# Reading an arginine-rich surface: an antibody Fv against a DUF2087 domain

The target is a DUF2087 domain-containing protein from Alphaproteobacteria. The site considered here combines two kinds of chemistry. One side is helical, with Tyr90, Tyr94, Gly98, Gln99 and Ala102 offering rings and small surfaces, and Arg105 adding a positive charge. Beside it, strands and a loop present Arg112, Gly114, Arg115 and Trp117. A binder must therefore deal with several positive charges while also fitting closely against greasy and aromatic patches. How should acidic, polar and nonpolar side chains be shared out?

The binder is an antibody Fv, with a heavy chain (HC) and a light chain (LC). Residues are numbered sequentially along each chain as shown, not by an antibody scheme. Structures and outcomes alike are computed, not measured: each effect on binding is a judgment drawn from how a structure prediction model scored the interface.

Target sequence: MLGMQDKTIDNALLALRKQIIRAGGKGLNHVEVLLRQRGVDMPRVMPPKRQDAAKRGHMRLLVLEALIDGPKPLTGIAEYVSARRPEIDYSVAYTRCGQCLAKLRNAGRVRREGRMWRNRR

Starting design: VH: EVQLVESGAEVKKPGASVKVSCKASGYTFTSYAMHWVRQAPGQRLEWMGWIKPKSGKTKYSQKFQDRVTITRDTSASTAYMELSSLRSEDTAIYYCARALPQIKSDSSGSSNNELAYWGQGTLVTVSS VL: QSALTQPASVSGSPGQSITISCTGTSSGNDYVPPVSWFQQHPGKAPKLMLYDDSKRPSGVSSRFSGSKSGNTASLTISGLQAEDEADYYCSSEGPHEAVVFGGGTKLTVL

Computed backbone of the complex, before any changes:
């Protein structure tokens, strides 16, 4: 019973650590301190093969996430993404979101009605 | 029928201010952003800004943001554009414009540039 | 999109087709936000001819058509007529819900 609960906590901290390392977010030191205090071995997390390629893939997920609660214009999607990727300038996020939406539309994953984008789901 | 009627032509001296009005009719004034666009003689169209009349929220072109103020009076269905510290280069025709009906969406995040409805234009001449 | 580039002028004879381009200055990737096109005769307010890249408002002749490929939008006027002589502007969205106009293209009908 106790070992199962400890394993769940340790796995959650390791998953959060991996997420922070791959996305470049803050809080890595705090998570690693907690893992060290718990005696958990910390595996090497491979950095993204190419920073731009990994961030574009993560951005694709954020763009789709932005549309879960309804349609948004490109500016609204870019604001959603910028809030979650503060290391990317808004103007860069805006351009990348637009390019991402065009690819998702061509793949049949989203559609544009006027200036609003929506999930095809 | 949507109509946008602007105030009359104005002659101003450098350093003065001008306030152009745009009275809207034929639609629910608070449901659509109102844009302001100017055109100096022989020059391109220049977007100046928009206002969302329900909230009063504005967005200004970087070129004009230090000198332009866009306001509205919802009870009069009228938008206003005030340009301060006038220079001779501000001699232009000033238009108000409204977009086509939008597909229903989150009104807080949308401004449409499909400007189908235009005022007749207001000539502002700035001369010493 | 902080800038839209149009040719300064184009010309054609009555009955011909002409095309006016509108190119964004963003990267070479395949995206420019939806484009509107305006016709403006001297002394008149602009008239919306196309929106959403290719849609015509009610009352606009089918001689006017639009397309977009990659970073370039195009306005095509078929069966050119003398009254088509005017200035033509493209427009699109910029960051922060700003509006961007192209520099305009003067169409002369010879």
């Amino acid at each position: 019973m106790l070992g199962m609960q400890d394993k769940t906590i340790d796995n959650a901290l390791l998953a959060l650590r991996k997420q922070i390392i791959r996305a470049g977010g803050k809080g890595l030191n705090h998570v690693e301190v907690l893992l060290r205090q718990r005696g958990v071995d910390m595996p090497r997390v491979m950095p993204p093969k190419r920073q731009d390629a990994a961030k574009r893939g993560h951005m694709r997920l954020l763009v789709l996430e932005a549309l879960i609660d309804g349609p948004k214009p490109l500016t609204g999607i870019a604001e959603y993404v910028s809030a979650r990727r503060p290391e990317i300038d808004y103007s860069v996020a805006y351009t990348r979101c637009g390019q991402c939406l065009a690819k998702l539309r061509n793949a049949g994953r989203v559609r544009r009605e006027g200036r609003m984008w929506r999930n095809r789901r | 029928e949507v109509q946008l009627v602007e105030s009359g032509a104005e002659v101003k001296k450098p350093g003065a201010s001008v306030k152009v009005s745009c009275k809207a009719s034929g639609y629910t004034f608070t449901s659509y952003a109102m844009h302001w666009v100017r055109q100096a003689p022989g020059q391109r169209l220049e977007w100046m800004g928009w206002i969302k009349p329900k909230s009063g929220k504005t967005k200004y072109s970087q070129k004009f943001q230090d000198r332009v103020t866009i306001t509205r009076d919802t009870s009069a269905s009228t938008a206003y554009m005030e340009l301060s510290s006038l220079r001779s280069e501000d001699t232009a025709i000033y238009y108000c414009a409204r977009a086509l009906p939008q597909i229903k969406s989150d009104s807080s995040g949308s401004s449409n540039n499909e400007l189908a409805y235009w005022g007749q234009g207001t000539l502002v001449t700035v001369s010493s | 999109q902080s800038a839209l580039t149009q040719p300064a002028s184009v010309s054609g004879s009555p009955g011909q087709s002409i095309t006016i381009s509108c190119t964004g200055t963003s990267s070479g990737n395949d995206y420019v936000p939806p484009v509107s096109w305006f016709q403006q005769h001297p002394g008149k307010a602009p008239k919306l001819m196309l929106y959403d890249d290719s849609k015509r408002p009610s009352g606009v002749s089918s001689r006017f058509s639009g397309s977009k490929s990659g970073n370039t939008a195009s306005l095509t006027i078929s069966g050119l007529q003398a009254e088509d002589e005017a200035d033509y502007y493209c427009s699109s969205e910029g960051p922060h819900e700003a509006v961007v106009f192209g520099g305009g293209t003067k169409l002369t009908v010879l």

Each round tries one or two substitutions on the parent sequence, meaning the best design so far. The model gives no trustworthy placement for the starting design, so its contacts cannot be read.

## Round 1: LC glutamate 93 to tyrosine

This substitution in CDR-L3 exchanges an acidic side chain for an aromatic one. It ranks worse, and the parent sequence stays as it was. Neither version has a dependable pose, so no contact can be compared. One possible reason is the lost negative charge, since the site is rich in arginine.

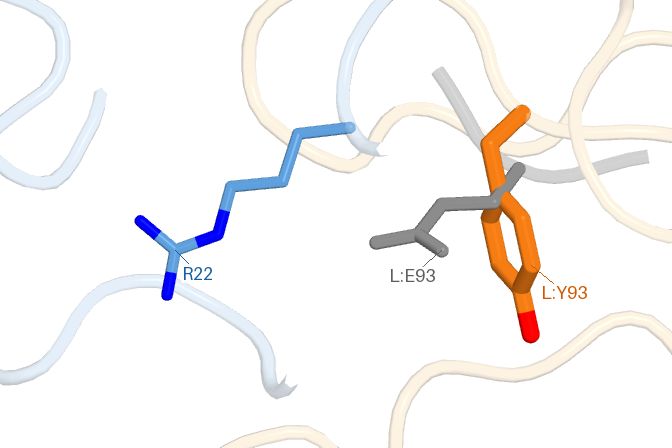
LC glutamate 93 to tyrosine, with the old side chain in gray, the new one in orange and target Arg22 in blue. Throughout, dashed lines are the polar contacts of just the one model drawn; the discussion ignores those that don't recur across predictions.

## Round 2: LC tyrosine 31 to leucine

In CDR-L1, an aromatic side chain with a hydroxyl gives way to a smaller, wholly nonpolar one. By the score the variant is far superior, and it becomes the parent sequence. The modelled complex can now be read, yet Leu31 itself makes no lasting contact with the target. The contacts therefore don't explain the gain; an indirect effect on the loop is possible but not shown.

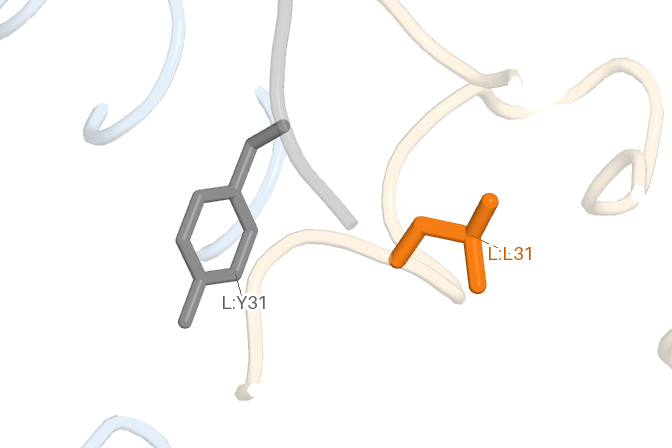
LC tyrosine 31 to leucine, with no target residue close enough to be drawn.

## Round 3: HC lysine 52 to asparagine and LC asparagine 29 to serine

The first substitution is in CDR-H2, the second in CDR-L1. Together they are strongly disfavored by the calculation, and the parent sequence is kept. In the parent, HC Lys52 has no steady contact, while the side chain of LC Asn29 hydrogen-bonds to the backbone of target Thr95 and lies against Thr95 and Gly98. The variant has no reliable pose. Serine is shorter than asparagine and may not reach as well, but the paired test cannot assign the loss to either change.

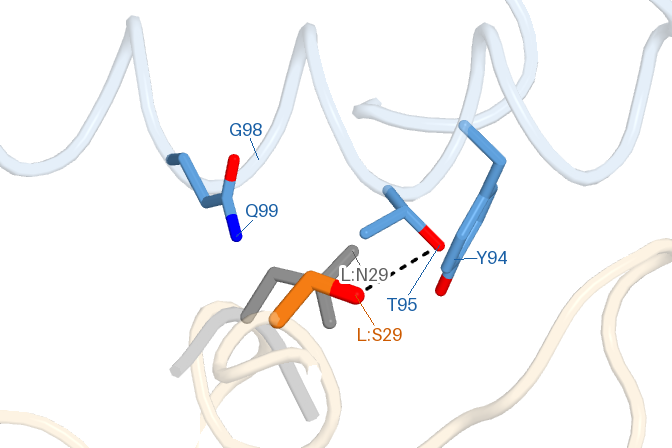
LC asparagine 29 to serine near target Tyr94, Thr95, Gly98 and Gln99.

## Round 4: LC valine 32 to glutamate

This CDR-L1 substitution puts a negative charge where a small nonpolar side chain sits. The modelled interface deteriorates, and the parent sequence is unchanged. Val32 rests against target Gly98 and Trp117. Glu32 instead lies along Ala102 and forms a salt bridge with Arg105. An attractive new charge pair thus comes with a worse predicted result, perhaps because the lost nonpolar contact matters more here.

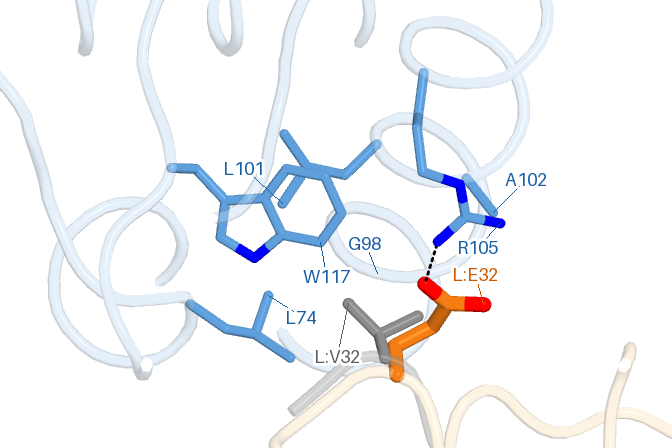
LC valine 32 to glutamate near target Gly98, Ala102, Arg105 and Trp117.

## Round 5: LC proline 95 to tryptophan

Here a compact ring in CDR-L3 is replaced by a much larger aromatic one. The variant ranks far worse, so the parent sequence carries on. Pro95 nestles against target Tyr90 and Tyr94; with Trp95, the model no longer settles on a credible pose. Proline's compact, rigid ring may suit this spot between tyrosines in a way that tryptophan does not, even though both are nonpolar.

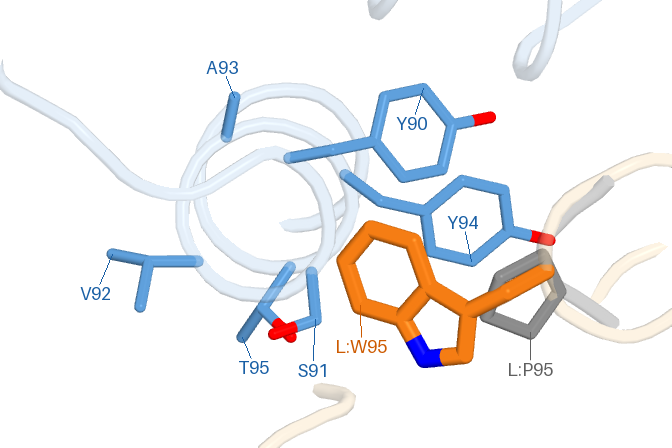
LC proline 95 to tryptophan near target Tyr90, Ser91 and Tyr94.

## Round 6: LC proline 34 to glutamine

This CDR-L1 substitution trades a rigid nonpolar ring for a flexible polar chain. It is heavily disfavored by the calculation, and the parent sequence remains. Pro34 covers parts of target Arg112, Gly114 and Arg115, whereas the glutamine variant has no dependable pose. Glutamine could in principle hydrogen-bond with arginine, but the inference here is that proline's compact nonpolar surface is the better match.

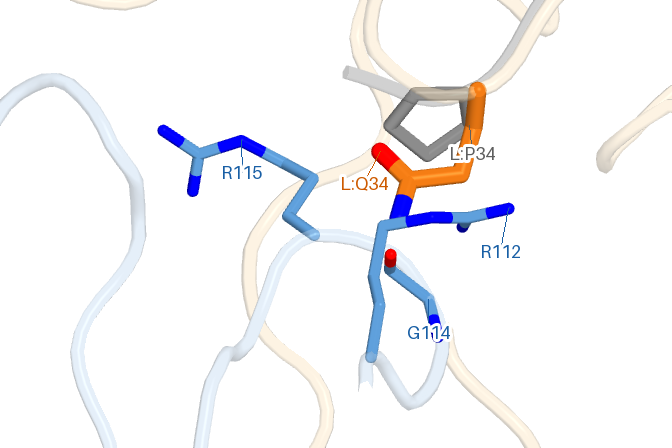
LC proline 34 to glutamine near target Arg112, Gly114 and Arg115.

## Round 7: HC serine 108 to glutamate and LC glycine 94 to proline

One substitution adds a negative charge to CDR-H3; the other puts a rigid residue into CDR-L3. The pair is far inferior by the score, and the parent sequence stands. HC Ser108 has no steady contact beforehand, and LC Gly94 only grazes target Thr75 and Tyr94. The variant cannot be placed with confidence. Proline restricts the backbone where glycine leaves it free, which may disturb the loop, but the effects of the two changes cannot be separated.

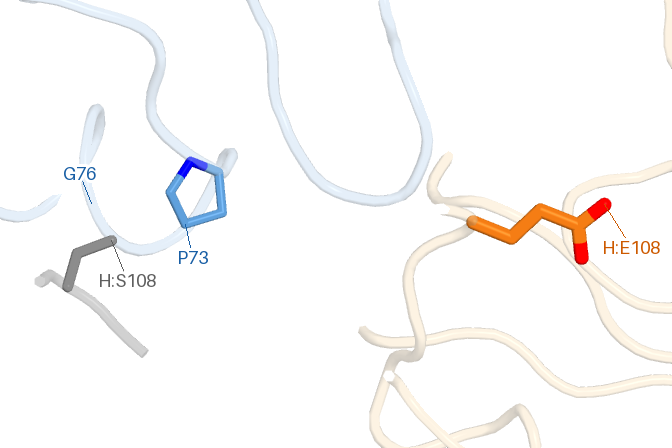
HC serine 108 to glutamate near target Pro73 and Gly76.

## Round 8: LC proline 34 to glutamine and LC aspartate 53 to tryptophan

The glutamine change in CDR-L1 returns, now joined by a change from acid to aromatic in CDR-L2. The modelled interface deteriorates greatly, and the parent sequence is retained. Asp53 forms a salt bridge with target Arg112, the same arginine that Pro34 lies against. No reliable pose remains in the variant. Losing a negative charge beside arginine would be expected to hurt, but proline 34 to glutamine alone already ranks far worse, so the share due to Asp53 is unresolved.

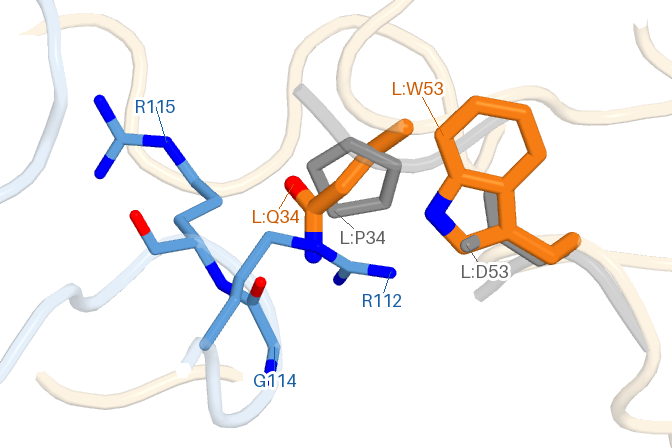
LC proline 34 to glutamine and LC aspartate 53 to tryptophan near target Arg112, Gly114 and Arg115.

## Round 9: HC serine 111 to isoleucine and LC aspartate 30 to glutamate

The CDR-H3 substitution brings in a larger nonpolar side chain; the CDR-L1 one keeps the acid but lengthens it. The pair ranks better and becomes the parent sequence. LC Asp30 has no steady contact, whereas Glu30 forms a salt bridge with target Arg105, lies against Ala102 and hydrogen-bonds to Gln99 through its backbone. HC Ser111 only brushes Arg115; the backbone of Ile111 hydrogen-bonds to it.

There are losses too: LC Glu93 gives up a backbone hydrogen bond to Tyr94 and a salt bridge with Arg115, and LC Glu97 also loses a salt bridge with Arg115. Glutamate's extra length may help it reach Arg105, but the gain belongs to the pair.

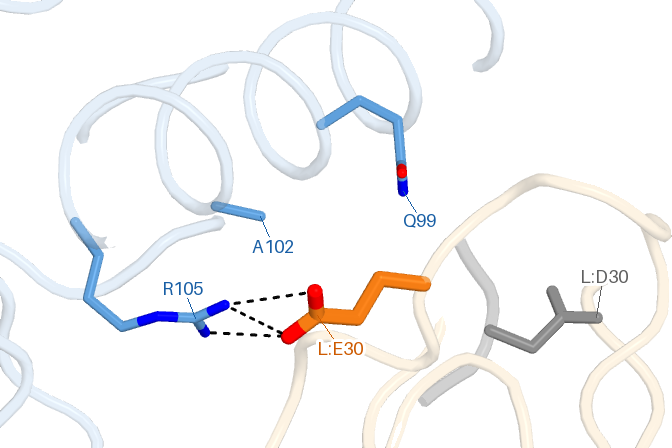
LC aspartate 30 to glutamate near target Gln99, Ala102 and Arg105.

## Round 10: LC proline 95 to serine

The CDR-L3 position from round 5 now receives a small polar side chain. The variant is far inferior by the score, leaving the parent sequence in place. Pro95 still sits against target Tyr90 and Tyr94, and the serine version has no trustworthy pose. Tryptophan is larger than proline and serine is smaller, yet both fare badly. What both lack is proline's compact, rigid nonpolar ring, which is a plausible common cause.

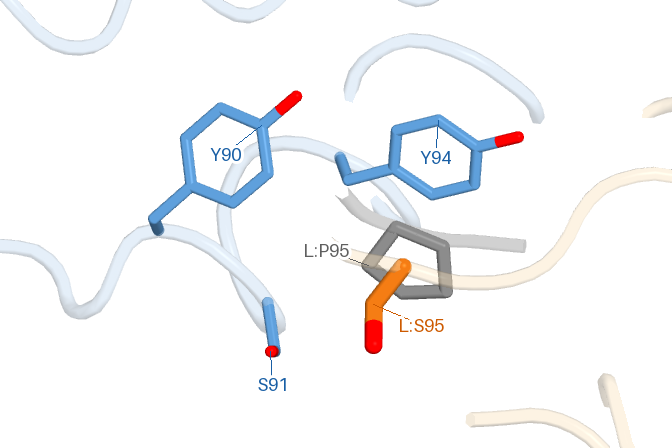
LC proline 95 to serine near target Tyr90, Ser91 and Tyr94.

## Round 11: LC glutamate 97 to asparagine

This CDR-L3 substitution removes a negative charge but keeps a polar side chain. It is favored by the calculation, and the variant becomes the parent sequence. Glu97 lies against target Thr75, while Asn97 makes only glancing contact with Thr75 and Arg115. The clearer change is nearby: LC Glu93 regains its backbone hydrogen bond to Tyr94 and its salt bridge with Arg115, although LC Pro34 no longer rests on Arg115. The benefit may therefore come through Glu93 more than through Asn97's own contacts.

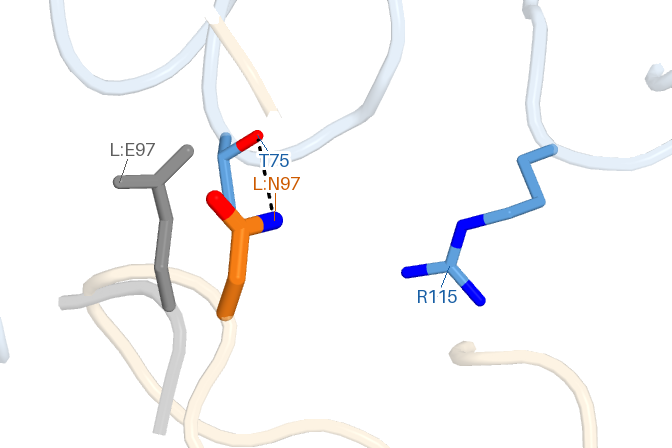
LC glutamate 97 to asparagine near target Thr75 and Arg115.

## Round 12: LC glycine 94 to threonine

A residue with no side chain, in CDR-L3, acquires a branched one. The modelled interface deteriorates sharply, and the parent sequence does not change. Gly94 makes only slight contact with target Tyr94, and the threonine variant has no credible pose. Adding bulk so close to the tyrosine may crowd the loop. This change is tested alone, unlike the proline at the same position in round 7.

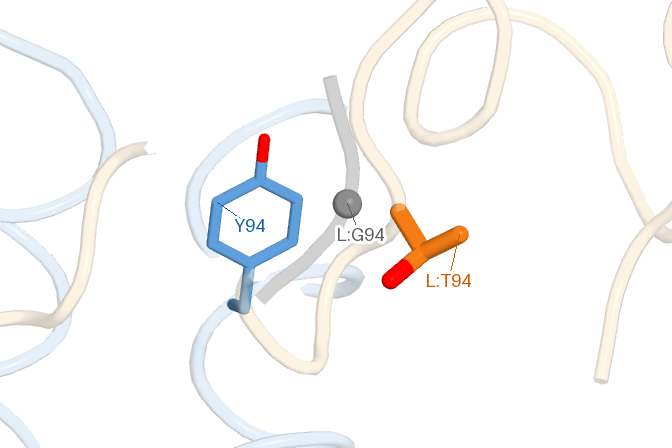
LC glycine 94 to threonine near target Tyr94.

## Round 13: HC isoleucine 111 to alanine

This CDR-H3 substitution trims a nonpolar side chain almost to nothing. The variant ranks worse, so isoleucine stays in the parent sequence. In the current parent, Ile111 just touches target Arg115; Ala111 has no steady contact at all. The smaller side chain probably reaches less of the target, though the contact lost is modest.

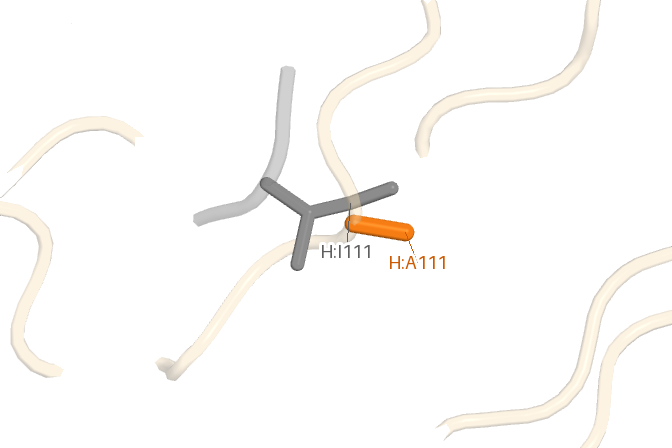
HC isoleucine 111 to alanine, with no target residue close enough to be drawn.

## Round 14: HC glycine 109 to asparagine and LC glycine 28 to aspartate

Two glycines, one in CDR-H3 and one in CDR-L1, gain polar side chains, the second of them acidic. Together they are strongly disfavored by the calculation, and the parent sequence is kept. Neither glycine has a steady contact. In the variant, HC Asn109 skims target Arg36, Gly39 and Val40, and LC Asp28 skims Gln99. These additions don't explain the poor result, and nothing separates the two changes.

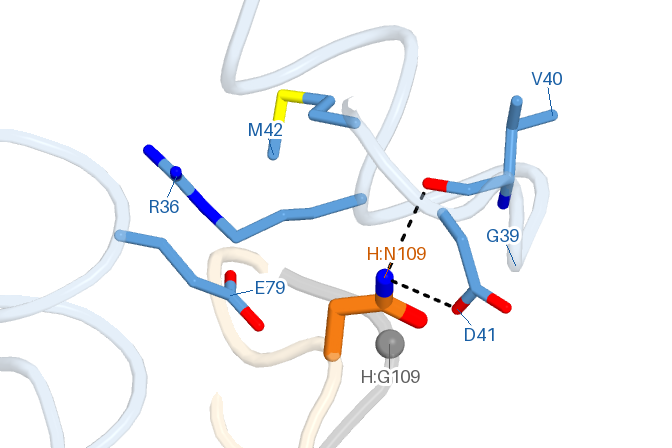
HC glycine 109 to asparagine near target Arg36, Gly39 and Val40.

## Round 15: LC valine 32 to tyrosine

The CDR-L1 position from round 4 now takes a large aromatic side chain with a hydroxyl. It ranks far worse, and the parent sequence holds. Val32 lies on target Gly98; Tyr32 keeps that contact and adds Leu74, while LC Pro34 regains contact with Arg115. In exchange, the backbone hydrogen bonds from LC Glu30 to Gln99 and from LC Glu93 to Tyr94 disappear. Like glutamate, tyrosine is larger and more polar than valine, so a small nonpolar side chain may be what fits here.

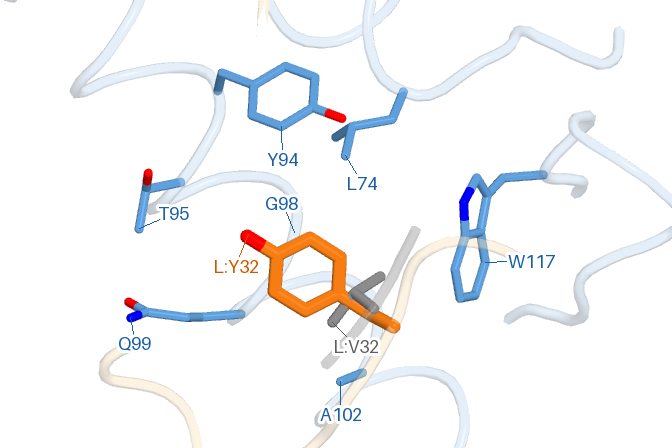
LC valine 32 to tyrosine near target Leu74, Gly98 and Gln99.

## Round 16: HC glutamate 114 to tryptophan

In CDR-H3, an acidic side chain is exchanged for a bulky aromatic one. The variant is far inferior by the score, and the parent sequence is retained. Glu114 has only a marginal contact with target Arg115, and no reliable pose is found with Trp114. The lost negative charge near arginine, the added bulk, or both may contribute.

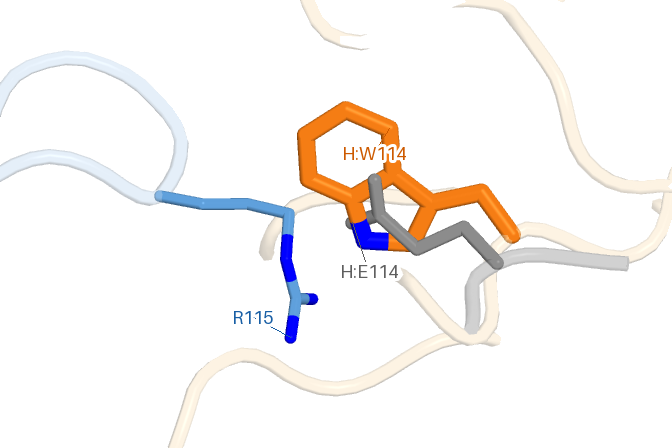
HC glutamate 114 to tryptophan near target Arg115.

## Round 17: HC asparagine 113 to threonine and LC proline 33 to threonine

These substitutions fall in CDR-H3 and CDR-L1. The modelled interface deteriorates, and the parent sequence is again unchanged. HC Asn113 hydrogen-bonds to target Arg115, but Thr113 has no steady contact. LC Pro33 lightly touches Leu74 and Tyr94, whereas Thr33 settles against Leu74.

Elsewhere, HC Asp106 meets Met116, HC Ser108 meets Pro73, and the backbone of LC Val32 hydrogen-bonds to Arg112. Against these gains, LC Glu30 loses its backbone hydrogen bond to Gln99, and LC Glu93 loses a hydrogen bond and close packing with Tyr94. Those losses may outweigh the gains, but the pair leaves each substitution's share unknown.

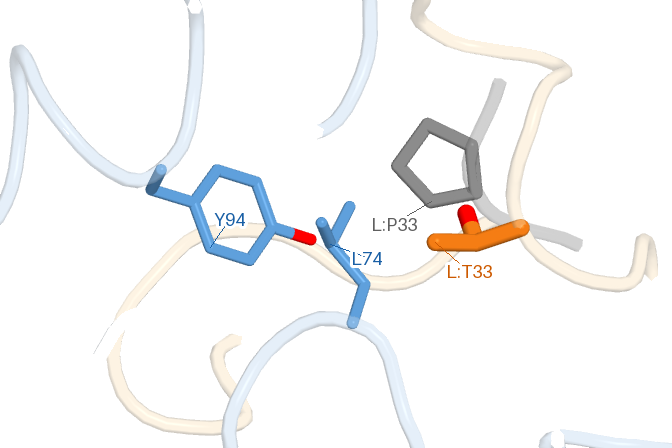
LC proline 33 to threonine near target Leu74 and Tyr94.

## The best design

The best design is the one from round 11. It differs from the start by HC serine 111 to isoleucine and, in LC, aspartate 30 to glutamate, tyrosine 31 to leucine and glutamate 97 to asparagine. It ranks far better than the start, and its modelled interface is confident.

Final design: VH: EVQLVESGAEVKKPGASVKVSCKASGYTFTSYAMHWVRQAPGQRLEWMGWIKPKSGKTKYSQKFQDRVTITRDTSASTAYMELSSLRSEDTAIYYCARALPQIKSDSSGSINNELAYWGQGTLVTVSS VL: QSALTQPASVSGSPGQSITISCTGTSSGNELVPPVSWFQQHPGKAPKLMLYDDSKRPSGVSSRFSGSKSGNTASLTISGLQAEDEADYYCSSEGPHNAVVFGGGTKLTVL

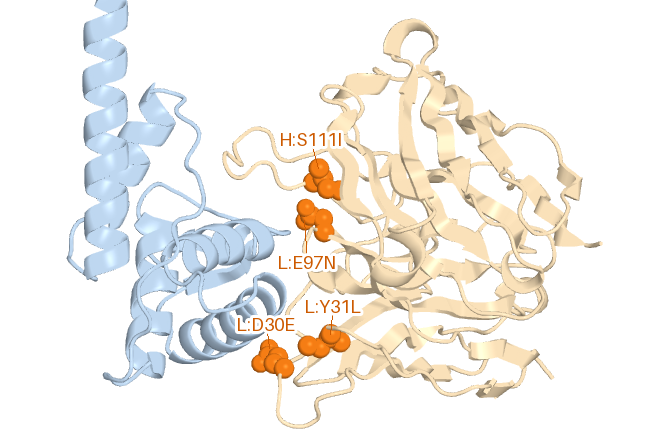
The whole final complex, with the target in pale blue, the binder in pale orange and the side chains that differ from the start as orange spheres.

## What this target wants from a binder

The light chain carries most of the predicted interface. The predictions favor acids placed to meet particular arginines: LC Glu30 with Arg105, LC Asp52 and Asp53 with Arg112, and LC Glu93 with Arg115. HC Asn113 adds a hydrogen bond to Arg115. Support for these roles comes mostly from the modelled contacts, because Glu30, Asp53 and Asn113 were changed only in pairs and Asp52 was never varied.

Between the charges, the predictions favor compact nonpolar residues: LC Pro95 against Tyr90 and Tyr94, LC Pro34 against Arg112, and LC Val32 against Gly98. Each fares worse when replaced alone. LC Gly94 is best left without a side chain, and HC Ile111 is preferred to alanine. LC Leu31 helps for reasons the contacts don't reveal.

What should be avoided is acid or bulk added without regard to place. Glutamate at LC 32 gains a salt bridge yet ranks worse, and removing the acid at LC 97 ranks better. Large aromatics at LC 32, LC 95 and HC 114 all fare far worse. One weakness remains untested: LC Lys68 lies close to Arg112, where like charges should repel.